# Shaping a minibinder for an elongation factor G-binding protein

Our target is an Actinomycetes protein containing the C-terminal treble-clef zinc-finger domain of elongation factor G-binding proteins: MDFLGWRDPGAPDRSYLVAPRGDGIIGVTLRVPQGVRRSFTKTTVCSVCVTGHPGSGVSLLAARRAGALGRQGNTVGTYLCADLACSLYVRGRKRSQLAGRHEETLPLEERIARTVRNLDAFLDKVLEGE

We start from this 75-residue minibinder: NKKNVILIFADDEPISPSSLVKIFKFMQSYGFKPSDFKVAILGGKSLNKVLDEIEKKNPEYKEYVKIIKEVLKKQ

This is the structural model for those sequences.
């Protein structure tokens, strides 16, 4: 899996994600939606890579929709690893605090494929209506 | 093979210069040339200031800057 995500160094409330998609590349800005509250005691699972995290290890992040819907202020949200390091968690190069409790039994190739499908599903919603 | 780069910065505030440079590096790692750029960029009014800073501090990306400025003029 070859997506790259990071927080803006000058604006910690903004993150970016770039990914290959088809024969091209898509890049989006992600923000924490206004007014969203999180439970500090709840285990949360990343919607993209399915890595489980304690507390604030997963963030709800939203991208503005492409085109006219985005100009009207419409957004699409998803739950993501707060550090945007899904590709590292999937490959075992980084471990969640909950790795021993929520370890996955799927083979690596299947975990990567699921991550790519889940990311593509999110990006499909961002591009819907284009 | 034609490739398409789609950048959606649907935000009133511009991407930081260092973040945009990361995108250029990602494009290069996938074999994209500046001439492959085809995407309308959605962003704030001050994106030109970010592009000027990159051209000044990272002149190796000046062709990317030129092409993005051309896309912005068409919007």
């Amino acid at each position: 899996m070859d997506f790259l995500g990071w927080r803006d160094p000058g604006a910690p409330d903004r993150s970016y994600l770039v990914a290959p998609r088809g024969d091209g590349i898509i890049g989006v800005t992600l923000r924490v939606p206004q007014g969203v509250r999180r439970s500090f005691t709840k285990t949360t699972v990343c919607s993209v890579c399915v890595t489980g995290h304690p507390g604030s290890g997963v963030s709800l992040l939203a991208a503005r929709r492409a085109g006219a819907l985005g100009r009207q202020g419409n957004t699409v949200g998803t739950y993501l690893c707060a550090d945007l390091a899904c590709s590292l968690y999937v490959r075992g190069r980084k471990r969640s605090q909950l790795a021993g409790r929520h370890e996955e039994t799927l083979p690596l190739e299947e975990r990567i494929a699921r991550t790519v499908r889940n990311l593509d599903a999110f990006l499909d919603k961002v591009l819907e209506g284009e | 093979n034609k490739k398409n780069v789609i950048l959606i910065f649907a935000d009133d505030e511009p991407i930081s210069p260092s973040s945009l440079v990361k995108i250029f590096k990602f494009m290069q790692s996938y074999g994209f040339k500046p001439s492959d750029f085809k995407v309308a960029i959605l962003g704030g009014k001050s994106l030109n200031k970010v592009l000027d800073e990159i051209e000044k501090k990272n002149p190796e990306y000046k062709e990317y800057v030129k092409i993005i400025k051309e896309v912005l003029k068409k919007q």

The binder's first strand pairs with the target's strand at I25 to T29. The following loop passes target R14, R31 and R64, and the first helix lies across target W6, Y16 and V18. Every structure and outcome here comes from computation, not from experiment. We compare each variant with the template, the best design so far.

## 1. I6->S and Y30->H

On this prediction, these edits leave binding about the same, so the template stays. Serine loses the side-chain contact with target I26 but keeps the strand's backbone hydrogen bonds. Histidine drops tyrosine's bond to target D2 and only grazes target P20. Neither original side chain seems essential.

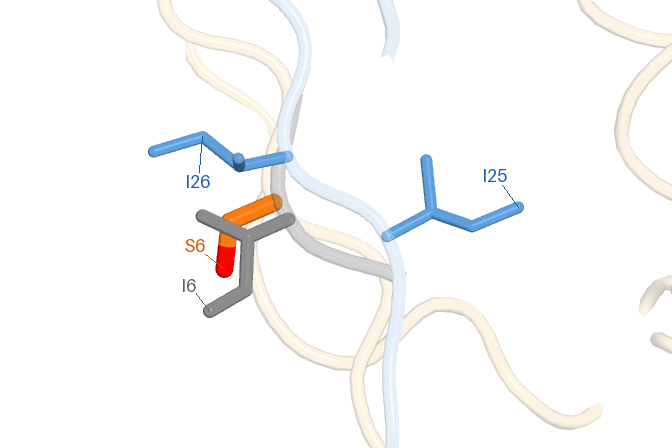
I6->S beside target I25 and I26, with the old side chain gray, the new one orange and the target blue. Dashes in these pictures mark polar contacts in a single prediction; some don't hold up in repeat predictions, and the text doesn't count them.

## 2. L7->P and I8->V

The predicted binding is weaker, and we discard the pair. Proline touches target I26, but valine loses isoleucine's contact with target V28 and its backbone bonds to target G27 and T29. Neighboring strand bonds break too. Proline's constrained backbone plausibly disrupts the pairing.

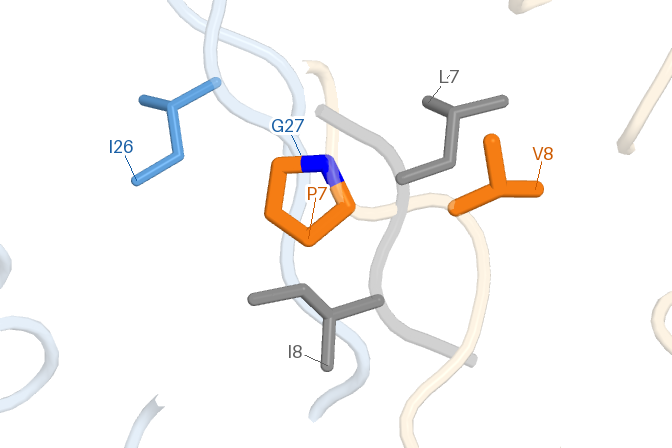
L7->P and I8->V near target I26 and G27, with the old binder laid onto the new pose.

## 3. D11->N and S19->R

This variant's modelled binding is far weaker, so we drop it. No reliable placement emerges. Asparagine lacks the charge for aspartate's salt bridge to target R31, and arginine may crowd the spot where serine hydrogen-bonds to target W6.

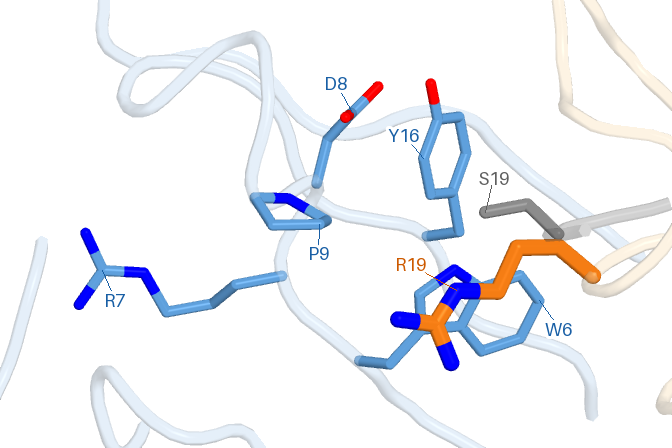
S19->R amid target W6, R7, D8, P9 and Y16.

## 4. F9->P and I23->L

This variant is expected to bind about as well as the template, which stays. F9 only brushes the target here, so proline has little contact to lose. Leucine on the helix gives up target W6 but keeps a hydrophobic contact with target V18.

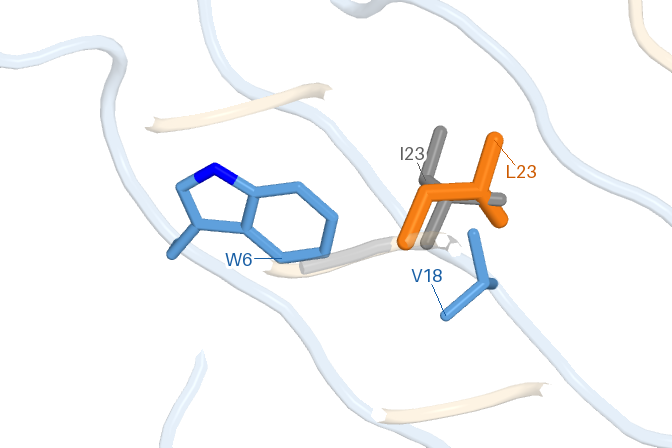
I23->L beside target W6 and V18.

## 5. N4->Y and S16->Y

With these edits, the binder is predicted to hold on much as before, and neither is kept. Position 4 retains its backbone bond to target I25. The tyrosine at 16 bonds to target D8 through the backbone and rests against target P9 and G10. There is apparently room for both rings.

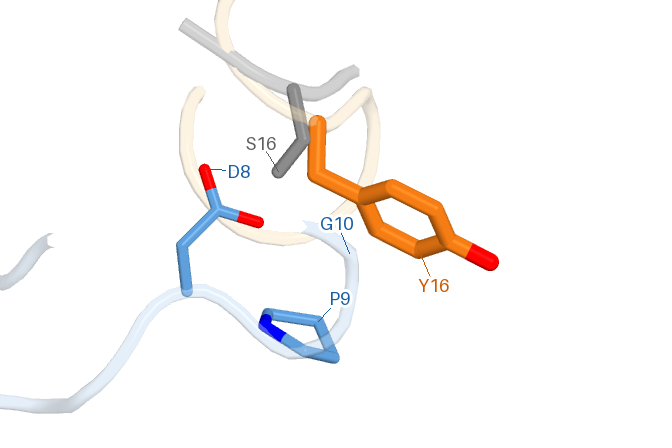
S16->Y near target D8, P9 and G10.

## 6. E13->D and Y30->L

On this prediction, binding hardly changes, and neither edit carries forward. The shorter acid switches its salt bridge from target R14 to R31. Leucine trades target D2 and P20 for hydrophobic contact with target I25. These exchanges may simply balance.

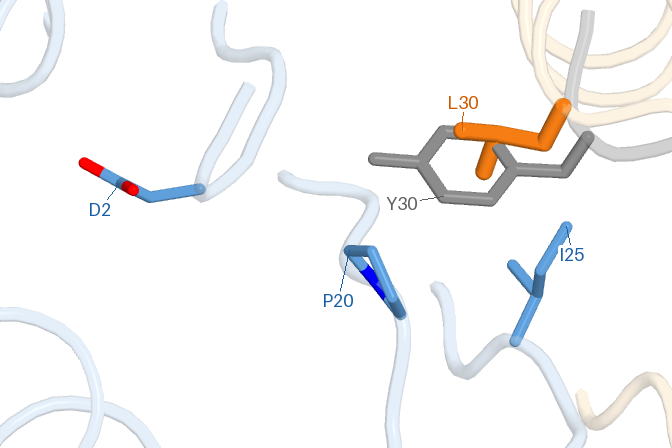
Y30->L with target D2, P20 and I25.

## 7. I15->N and F32->Y

The computed binding is weaker, so the template stands. In the loop, asparagine replaces hydrophobic contact with target Y16 by backbone bonds to target D8 and Y16. Tyrosine keeps phenylalanine's contacts and adds a bond to target G24's backbone. The new bonds may not repay the cost of taking polar groups out of water.

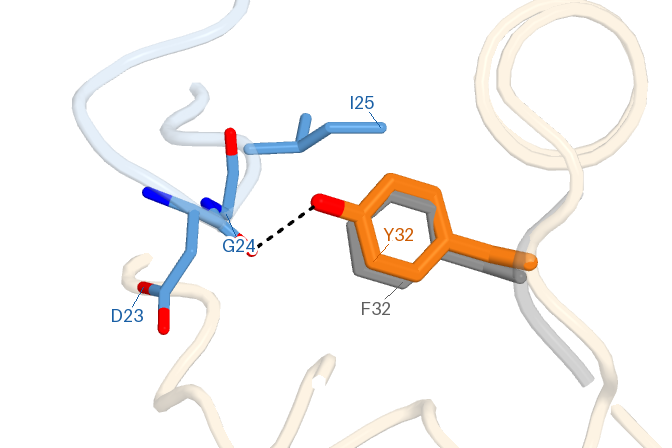
F32->Y beside target D23, G24 and I25.

## 8. A10->P and Y30->H

This variant's predicted binding is stronger, and it becomes the template. Proline meets target R64 as alanine did, while histidine again loses the bond to target D2. Binder E13 now lies against target R14 and R31. Since Y30->H appeared in a neutral pair earlier, loop stiffening by proline is a plausible explanation, though untested alone.

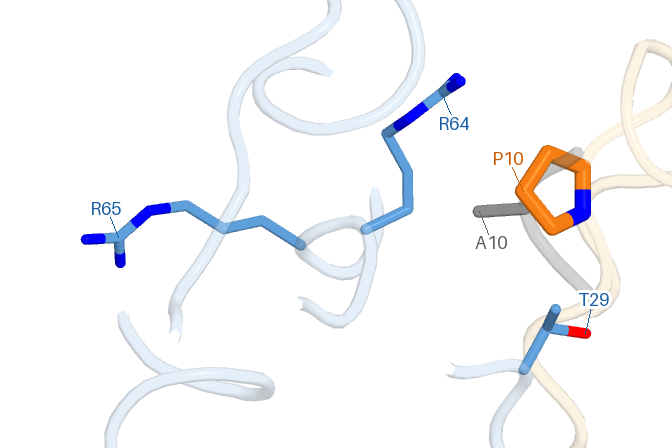
A10->P near target T29, R64 and R65.

## 9. I8->F and F26->Y

This variant is expected to bind far more tightly, and both edits enter the template. The larger ring at 8 reaches target R64, R65 and V126 while keeping target A66, although the V28 contact and T29 backbone bond go. On the helix, tyrosine bonds to target D2's backbone and stays against target L4, V18 and I25. Fuller packing and the added bond could both contribute.

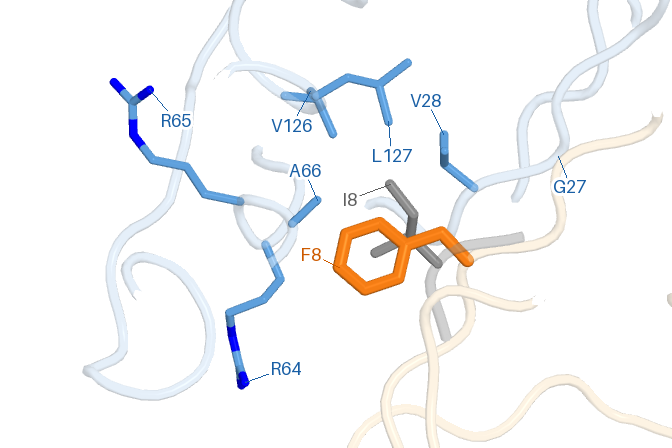
I8->F among target G27, V28, R64, R65, A66, V126 and L127.

## 10. D12->Q and E13->Y

With these edits, predicted binding weakens, and we set them aside. Glutamine loses aspartate's salt bridge to target R64 and finds no lasting partner. Tyrosine leaves target R31 and makes a backbone bond to target R14. Removing two acids beside these arginines probably costs more than binder D11's new bridge to target R31 returns.

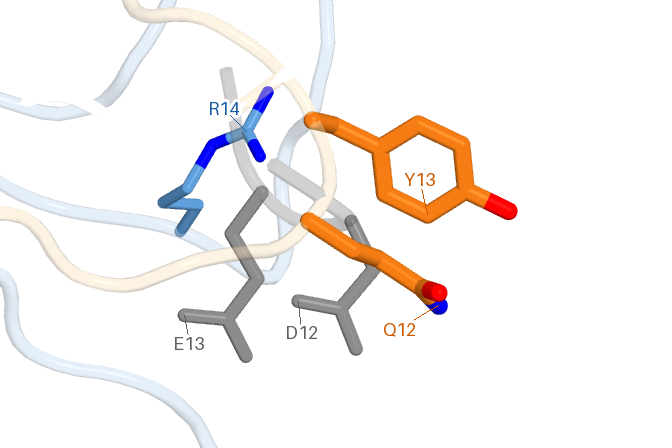
D12->Q and E13->Y near target R14, with the old binder laid onto the new pose.

## 11. F9->Q and E13->Y

On this prediction, binding becomes far weaker, so the template stays. F9 in this template lies against target G27 and V28, whereas glutamine turns to target T29 and R64. Tyrosine exchanges target R31 for A11 and R14. Binder I6 loses a strand bond, hinting that F9 now supports the pairing.

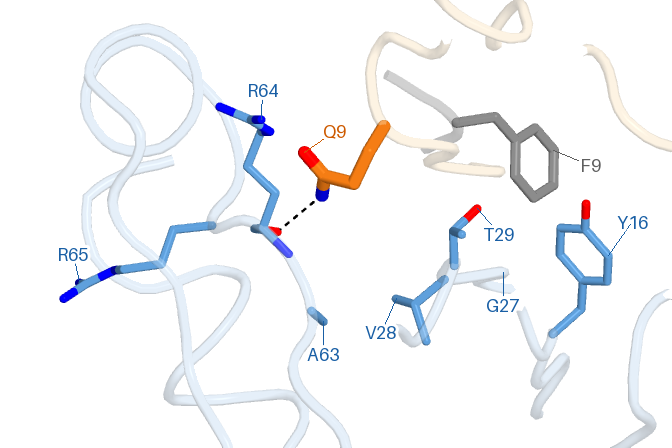
F9->Q with target Y16, G27, V28, T29, A63, R64 and R65.

## 12. F8->G and K22->P

The modelled binding is much weaker, and we reject the pair. The binder has no dependable pose. Glycine removes the ring that reaches target R64 to A66 and V126. Proline replaces a lysine resting on target W6 and may distort the helix. Either could be enough.

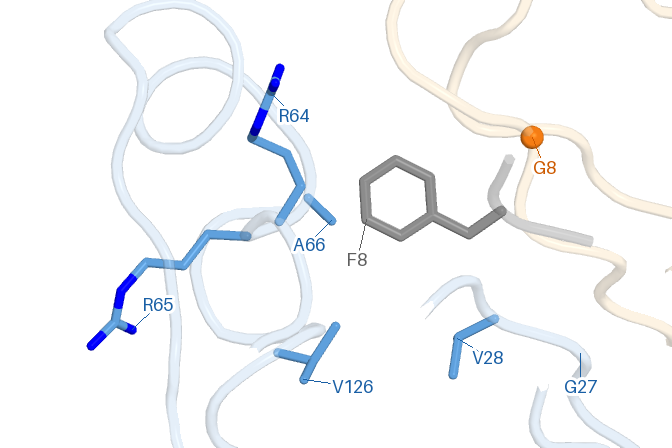
F8->G near target G27, V28, R64, R65, A66 and V126, with the variant laid onto the earlier design's pose.

## 13. I15->M and S19->D

This variant's predicted binding falls far below the template's, so it goes. Methionine preserves contact with target Y16. Aspartate keeps serine's hydrogen bond to target W6 but brings negative charge near target D8, where repulsion is likely. Binder F8 also slips away from target R64 and R65.

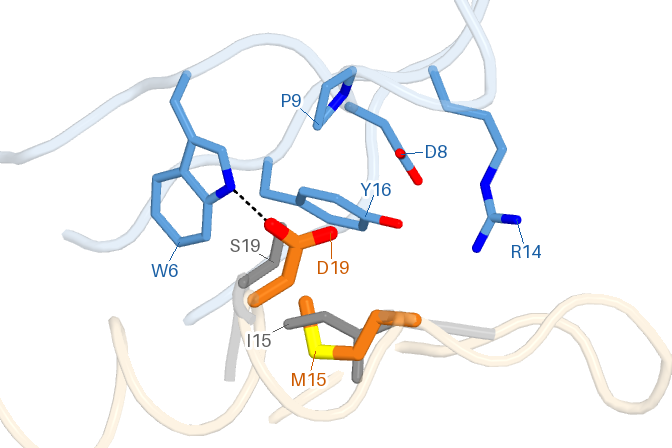
I15->M and S19->D near target W6, D8, P9, R14 and Y16.

## 14. N4->Y and F9->H

This variant is expected to bind far less tightly and is not kept. The pose shifts. Tyrosine touches target G24 and I25 but loses the backbone bond, while histidine leaves target G27 and V28 and only skims T29. N4->Y was tolerated on the earlier template, so suspicion leans toward position 9.

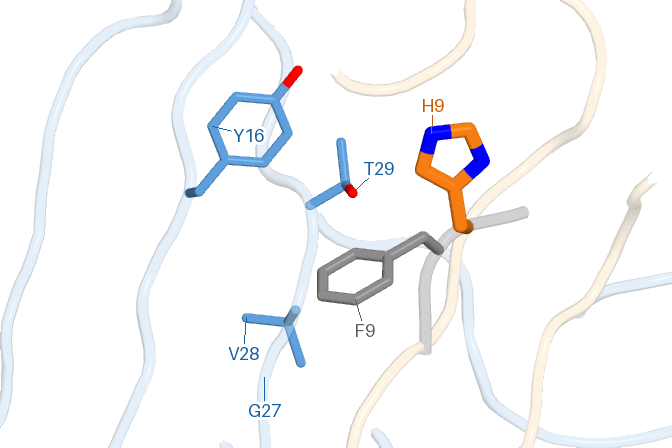
F9->H beside target Y16, G27, V28 and T29.

## 15. P14->L and S16->E

With these edits, computed binding weakens sharply, and the template remains. Leucine keeps the backbone bond to target R14, though it may loosen the loop. Glutamate replaces serine's hydrogen bond to target D8 with a like charge. Since tyrosine fitted here earlier, charge is a likelier problem than size.

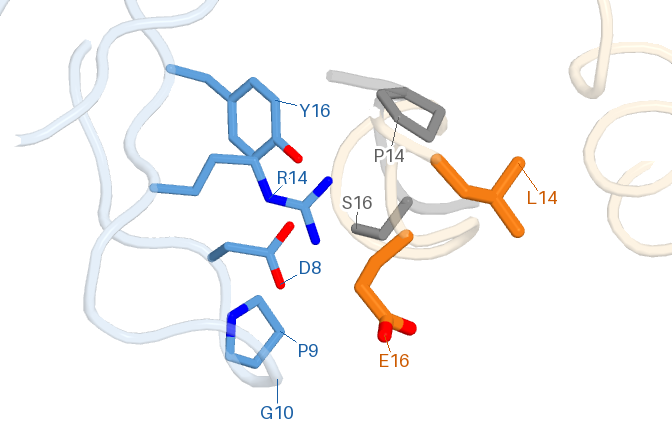
P14->L and S16->E near target D8, P9, G10, R14 and Y16.

## 16. N4->A and F9->I

On this prediction, binding is far weaker, so we keep neither edit. Alanine preserves the backbone bond to target I25. Isoleucine loses target G27 and V28, and binder F8 moves off target R64 and R65. Hydrophobicity alone seems unable to replace F9's flat ring in this template.

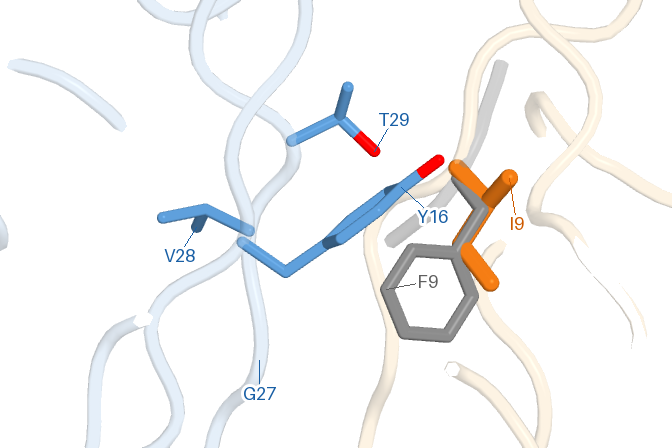
F9->I beside target Y16, G27, V28 and T29.

## 17. F9->H and S19->T

The predicted binding is far weaker, and the template stands. Histidine again loses target G27 and V28. Threonine still touches target Y16 but, despite its hydroxyl, loses the bond to target W6. We cannot separate the two effects.

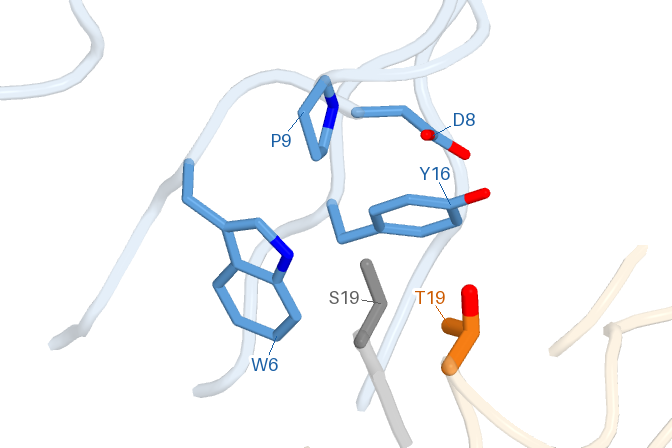
S19->T near target W6, D8, P9 and Y16.

## What this target wants

The best design is variant 9, carrying I8->F, A10->P, F26->Y and Y30->H. Its modelled interface is confident, and its predicted binding is far stronger than the start's: NKKNVILFFPDDEPISPSSLVKIFKYMQSHGFKPSDFKVAILGGKSLNKVLDEIEKKNPEYKEYVKIIKEVLKKQ

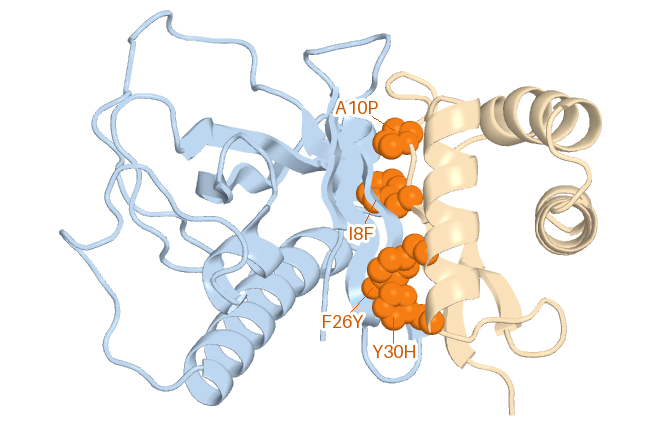
The final complex, with the target pale blue, the binder pale orange and side chains that differ from the start as orange spheres.

Because the edits come in pairs, individual preferences remain inferences. The predictions favor an unbroken binder strand at positions 4 to 8, paired with target I25 to G27. They favor F8 reaching toward target R64 to A66 and V126 and, once it is present, F9 against target G27 and V28. In the loop, they favor P10, acids at 12 and 13 facing the target's arginines, and a hydrophobic residue at 15 against target Y16.

On the helix, they favor small, neutral S19 bonding to target W6, an aliphatic residue at 23 against target V18, and Y26 combining packing with a bond to target D2. Position 30 appears forgiving. They argue against proline within the pairing strand or helix, and against acids at 16 or 19, close to target D8.